The target is a LysR family transcriptional regulator from a Bacillota bacterium, possibly a single domain of it.

Target sequence: MSLNLQEKNGCRLKMSQIEAFCTVIQTGSISEAARLCHITQPAVSMQVRDLEQYCQQRLLKRSNKGVTPTPAGLVVYEYCRKIMHLRQDLHLELKKFKQTP

Starting minibinder sequence: SLSEEEEEEELLKEKALRMLNSMMKEAREALEKGEFEKFLFNLDEFIRLFNTYYEYFTEEQRKEAIEFAKKIIAEYKKKAQ

Computed backbone of the complex, before any changes:
Amino acid sequence: MSLNLQEKNGCRLKMSQIEAFCTVIQTGSISEAARLCHITQPAVSMQVRDLEQYCQQRLLKRSNKGVTPTPAGLVVYEYCRKIMHLRQDLHLELKKFKQTP
Amino acid sequence: SLSEEEEEEELLKEKALRMLNSMMKEAREALEKGEFEKFLFNLDEFIRLFNTYYEYFTEEQRKEAIEFAKKIIAEYKKKAQ
Repeated sequence: MSLNLQEKNGCRLKMSQIEAFCTVIQTGSISEAARLCHITQPAVSMQVRDLEQYCQQRLLKRSNKGVTPTPAGLVVYEYCRKIMHLRQDLHLELKKFKQTP
Repeated sequence: SLSEEEEEEELLKEKALRMLNSMMKEAREALEKGEFEKFLFNLDEFIRLFNTYYEYFTEEQRKEAIEFAKKIIAEYKKKAQ
């Protein structure tokens, strides 16, 4: 029972997966994405793999200049980018309620 | 076949250009509204995408993007002072 639940956790969409994926696309590099996200390269790879599992699609491929999106990856990136922008917008709206000394 | 790979590369080139243009427009709009944090967020996205996919753009597209970046950054510096 618990092992099956752990295996199904990769079917959940998480913000960390979206962030890691967007950063890999934006930099073309898993090592640079790891540095920017403040996690290890294996962790970035795992986040992207979990997102690919959720989408049931390969999202990245290797190119001459590093890692680039597949056609499905381009579609997923467009929506993930919108999600990241909404998170930024929420953050900015919430700052309006805070008072600084 | 090789034609499928060529189609995928052309799609990537087209989408990269569309995303770059969208990011430029979004950064300009944020700056015009005085939304400086949103401007910087969009500008950072634009710079990363431009540098990463630089070889997918034509020389004319590169020049336009560089000229845009110079103009909008200068305008930001004047407005943020």

All structures and effects described here are model predictions, and none has been checked by experiment.

The first step, L11D, reduces predicted binding. In the binder's first helix, L11 rests against target P71 and L74, whereas aspartate hardly reaches either. A short, charged side chain is probably a poor partner for these nonpolar residues. Binder K15 also loses its salt bridge to target E78, while binder T52 gains a hydrogen bond to the backbone of target T27. The starting design remains the current lead.

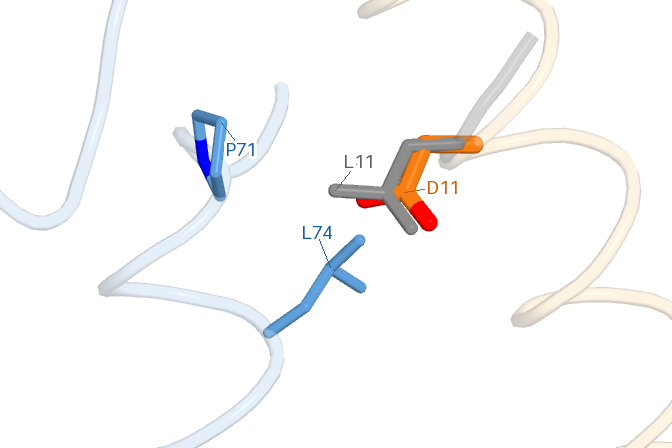
L11D is shown beside target P71 and L74, with the old side chain gray, the new one orange and target residues blue, as in all the close-ups. In every panel, a dashed line is a polar contact in that particular model; the description keeps to bonds found in a majority of the models.

K38R, in the second helix, is disfavored by the calculation. The lysine only grazes target D89 and L92, and arginine keeps just the faint contact with D89. Since the positive charge is preserved, so small a difference explains little. K38 stays.

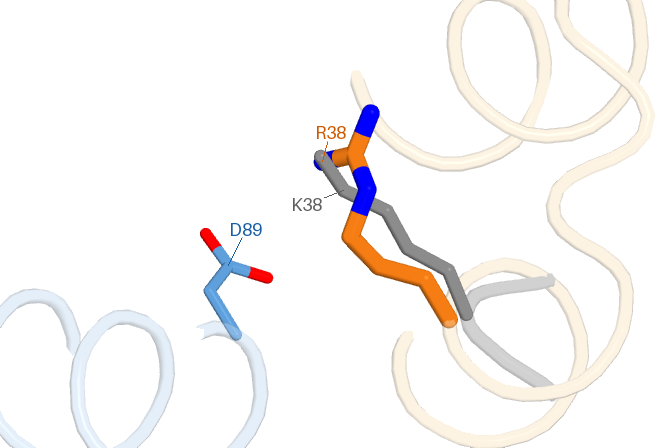
K38R is shown with target D89.

With E8Q+E26Q, the design is inferior by the score. These first-helix glutamates form salt bridges, E8 with target K61 and E26 with target R81. The glutamines make hydrogen bonds to the same partners, and position 8 loses its packing against target P71. Weaker electrostatic attraction is a plausible cause, but the cost cannot be divided between the changes. Neither is kept.

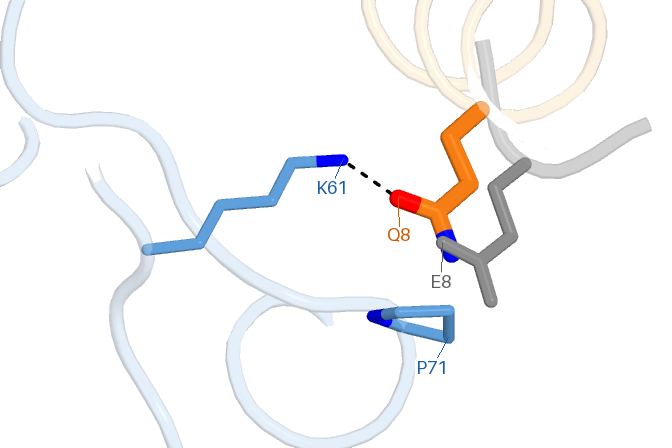
E8Q is shown with target K61 and P71.

E26N+E55D leaves predicted binding essentially unchanged. Asparagine scarcely reaches target R81, and in the second helix the shorter aspartate touches target K65 without the former salt bridge. Binder R48 also loses its hydrogen bond to target Q26. The two salt bridges thus seem dispensable, which points to position 8 as the likelier source of the previous loss. The current lead is retained.

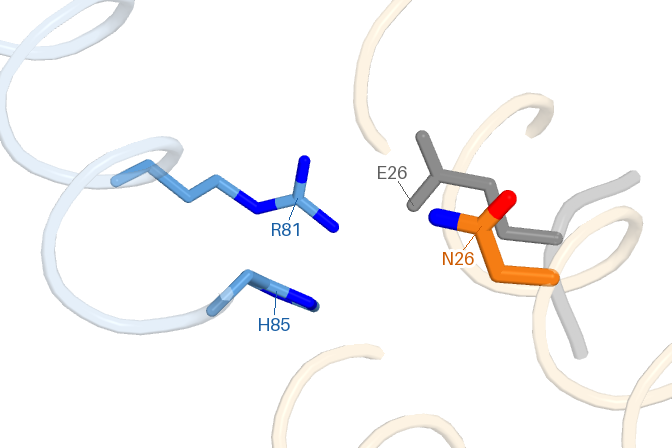
E26N is shown with target R81 and H85.

The pair E45Q+R48T is strongly disfavored by the calculation. In the current lead's second helix, E45 lies against target R81 and H85, forming a salt bridge with the first and a hydrogen bond with the second. Binder R48 packs against target Q26 and hydrogen-bonds to it. The altered binder cannot be placed reliably on the target, so its contacts are unknown, and both changes are dropped.

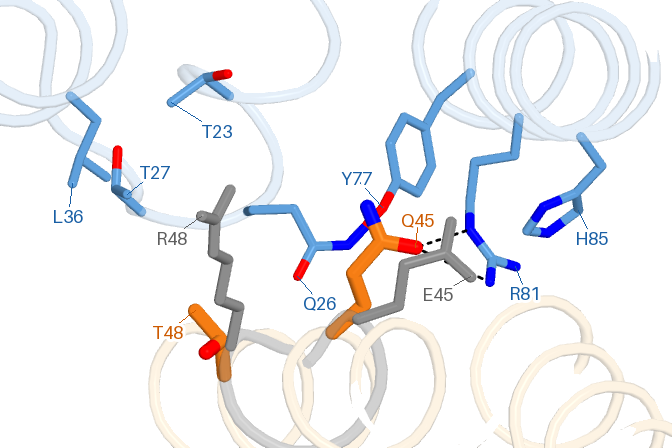
E45Q+R48T is shown with target T23, Q26, T27, L36, Y77, R81 and H85.

E45Q alone sharply reduces predicted binding and again yields no dependable model of the complex. This change is therefore sufficient for a large loss, leaving the effect of R48T unresolved. Glutamine has nearly the shape of glutamate but no charge, which suggests that the carboxylate beside target R81 and H85 anchors the interface. E45 is retained.

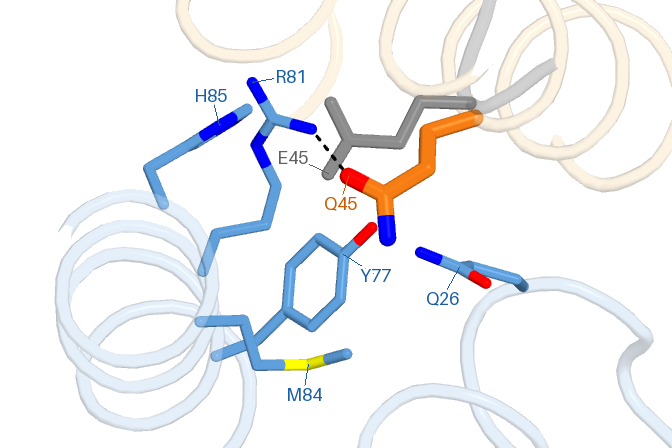
E45Q is shown with target Q26, Y77, R81, M84 and H85.

L12M, in the first helix, is inferior by the score. Leucine lies against target T68 and P69, while the more flexible methionine contacts P69 and L74. Binder M23 and Y53 gain packing with target Y77 and I25, respectively, but the salt bridge from binder K15 to target E78 disappears. This mixed exchange offers no clear cause, and leucine stays.

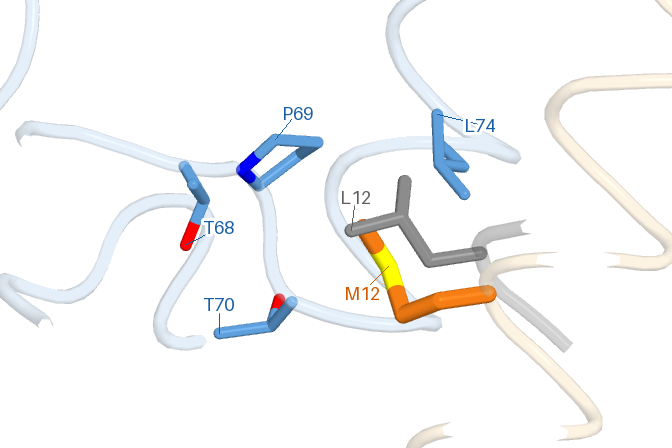
L12M is shown with target T68, P69, T70 and L74.

After E32A, predicted binding is about the same. Neither side chain at this first-helix position makes a lasting contact with the target, consistent with a site outside the interface. The change is not carried forward.

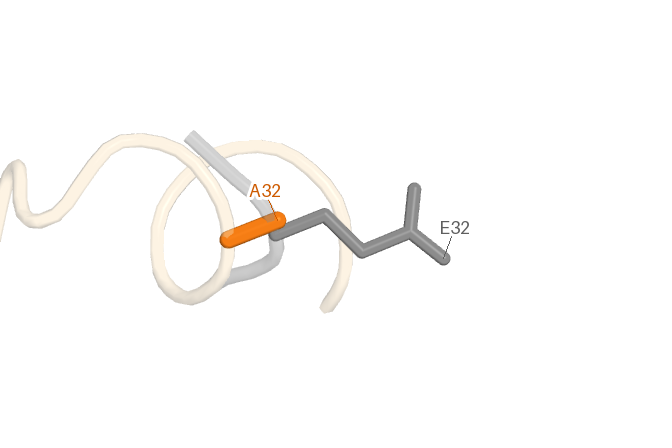
E32A is shown with no target residue near enough to be drawn.

R48S+Y53F reduces predicted binding. Serine is too short to reproduce the arginine's hydrogen bond and packing with target Q26. Phenylalanine, also in the second helix, packs against target I25, P69 and L74, but lacks the hydroxyl that bonded to the I25 backbone. Binder L12 and K15 gain packing around target P71, while the binder's salt bridges to target E78 and K95 and its packing on T27 are lost. The added packing may not repay the lost polar contacts, although neither change can be singled out. Both are discarded.

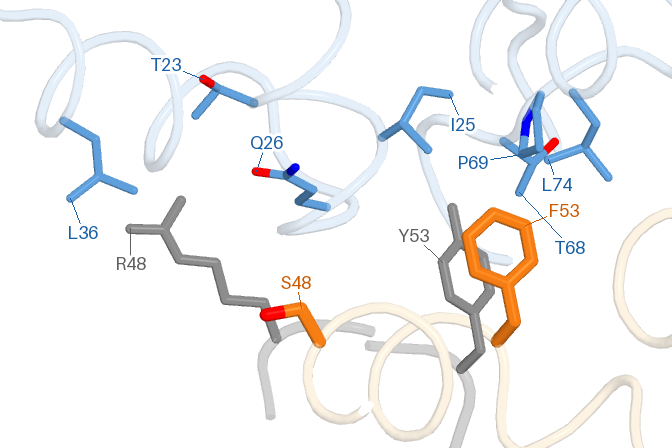
R48S+Y53F is shown with target T23, I25, Q26, L36, T68, P69 and L74.

The charge reversal E8R is far inferior by the score, and the binder has no reliable predicted position on the target. The glutamate paired with target K61 and rested on P71, whereas arginine would bring like charges together. Repulsion is a reasonable inference, in keeping with the loss in the step containing E8Q. The starting design is still the current lead.

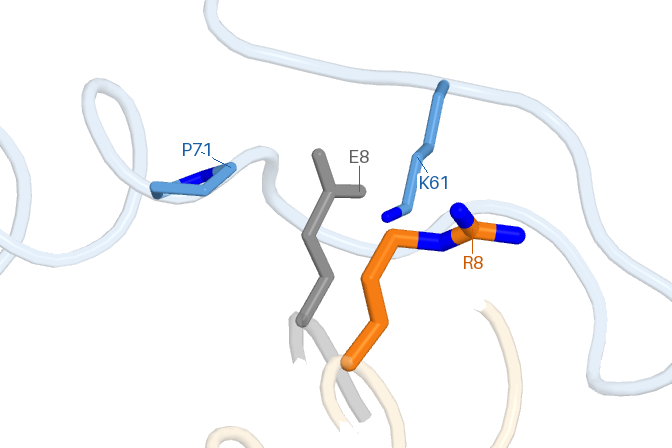
E8R is shown with target K61 and P71.

M19I+Y56F greatly improves predicted binding. In the first helix, M19 packed only against target Y77, while the branched isoleucine reaches L74, Y77 and E78. Nearby, binder L12 gains target T70 and P71, and binder K15 gains V75. In the second helix, Y56 merely brushed target T68, and phenylalanine has no persistent contact. The gain comes despite losing the salt bridge from binder K15 to target E78 and the hydrogen bond from binder R48 to target Q26. Closer packing along the first helix is a plausible explanation, but neither change is tested alone. Both enter the current lead.

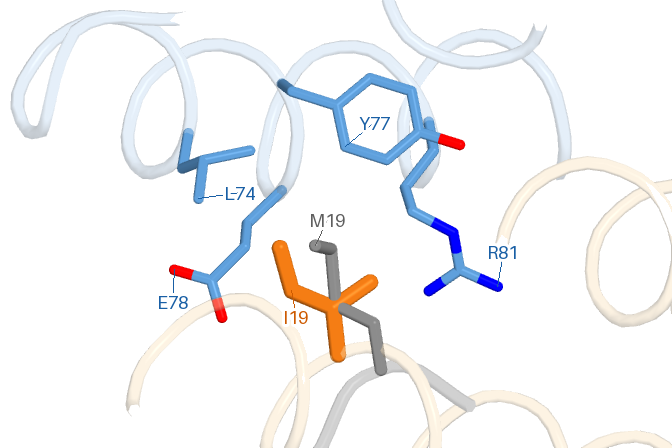
M19I is shown with target L74, Y77, E78 and R81.

On this background, M23L markedly reduces predicted binding. Methionine extends from the first helix to target Y77 and R81, but leucine only skims R81. The recently gained contacts with target T70, P71 and V75 vanish. New ones appear, including a salt bridge from binder E9 to target K65 and packing of binder F41 on target M84, suggesting that the binder shifts. The site seems to need methionine's reach and flexibility, and M23 stays.

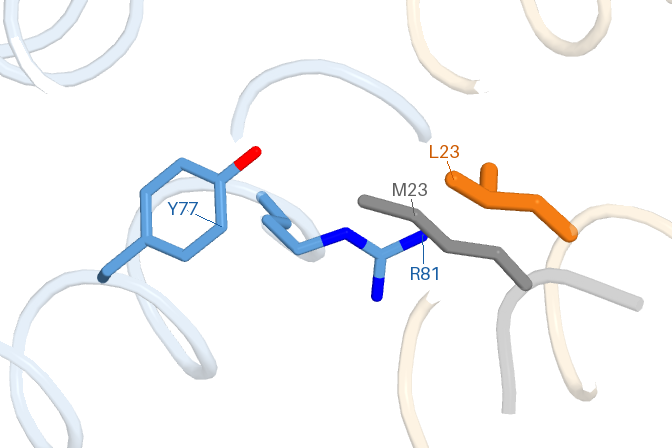
M23L is shown with target Y77 and R81.

The calculation strongly disfavors I19S. Small, polar serine gives up the packing against target L74, Y77 and E78, retaining only a trace of contact with Y77. Binder L12 also loses target T70, and binder R18 loses a salt bridge to target E78. Together with the methionine result, this suggests that position 19 needs nonpolar bulk of a suitable shape. Isoleucine is kept.

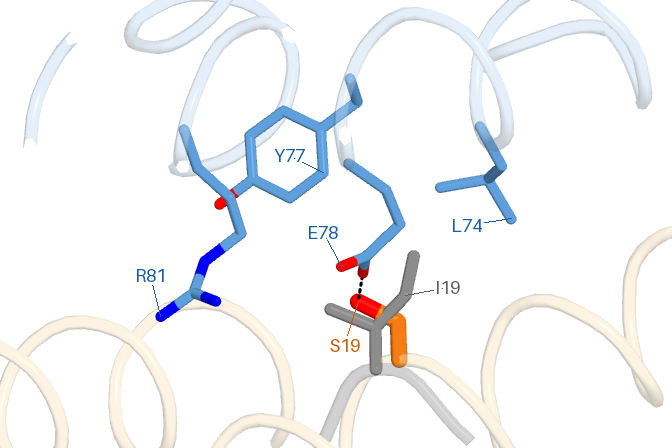
I19S is shown with target L74, Y77, E78 and R81.

L49F is superior by the score. From the second helix, leucine makes only marginal contact with target Q26 and Y77, whereas phenylalanine packs against Y77. The larger aromatic side chain probably fills space beside a ring already contacted by binder I19 and M23. F49 joins the current lead.

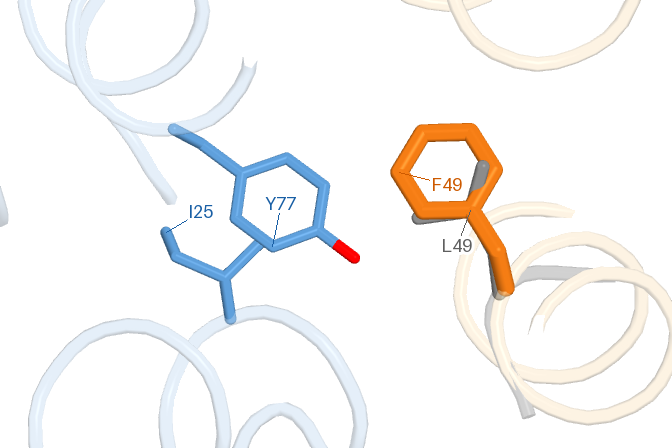
L49F is shown with target I25 and Y77.

F41W+E55Q has no appreciable effect on predicted binding. Tryptophan lies against target H85 and Q88 just as phenylalanine does, so the larger second-helix ring finds no new partner. Binder E55 by now hardly touches target K65, and glutamine makes no stable contact. Neither change is adopted.

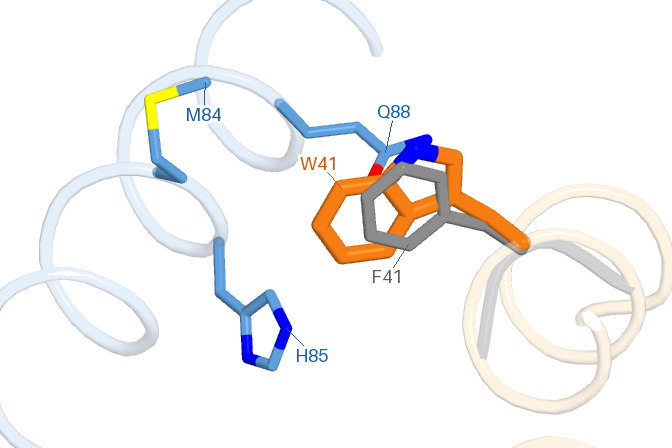
F41W is shown with target M84, H85 and Q88.

With E4P+E55Q, predicted binding is also effectively unchanged. Position 4, near the start of the first helix, has no regular target contact as either glutamate or proline, and E55Q again removes only a faint contact with target K65. Both positions appear peripheral, and the current lead stands.

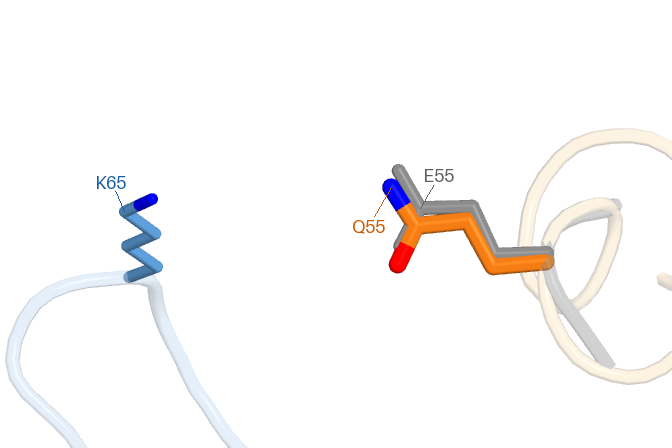
E55Q is shown with target K65.

The best design overall carries M19I+L49F+Y56F. It is far superior to the starting design by the score, and its interface is predicted with confidence.

Final sequence: SLSEEEEEEELLKEKALRILNSMMKEAREALEKGEFEKFLFNLDEFIRFFNTYYEFFTEEQRKEAIEFAKKIIAEYKKKAQ

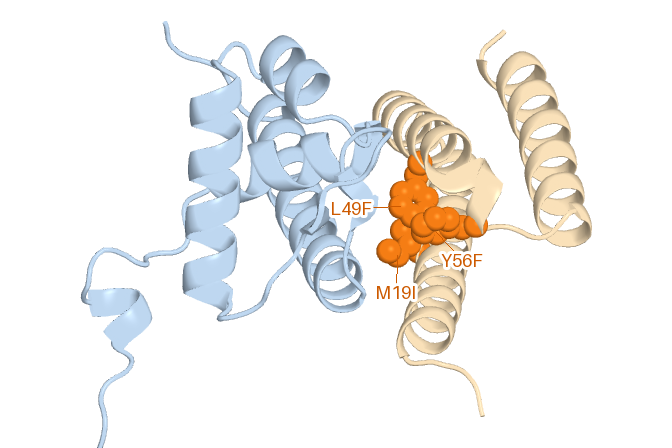
The whole final complex is shown with the target pale blue, the binder pale orange and the side chains that differ from the start as orange spheres.

For this target, the predictions favor well-fitted nonpolar side chains around its P71, L74 and Y77. On the binder, these are leucines at 11 and 12, isoleucine at 19, methionine at 23 and phenylalanine at 49. F56 accompanies the largest gain, but its own contribution is unknown. Either aromatic residue tried at binder position 41 appears to suit target H85 and Q88.

The calculations also favor two acidic anchors on the binder, E45 facing target R81 and H85, and E8 facing target K61. In the final model, binder R18, E37 and K38 add salt bridges to target E78, K95 and D89, respectively, while binder T52 and Y53 hydrogen-bond to the backbone of target Q26 and I25. Of these supporting residues, only K38 is tested alone, and lysine is preferred to arginine. Binder positions 4, 26, 32 and 55 appear more tolerant.

The predictions argue most strongly against neutralizing E45, reversing the charge of E8, placing a small polar residue at 19 or replacing M23 with leucine. Aspartate at 11, methionine at 12 and the combination R48S+Y53F are disfavored as well.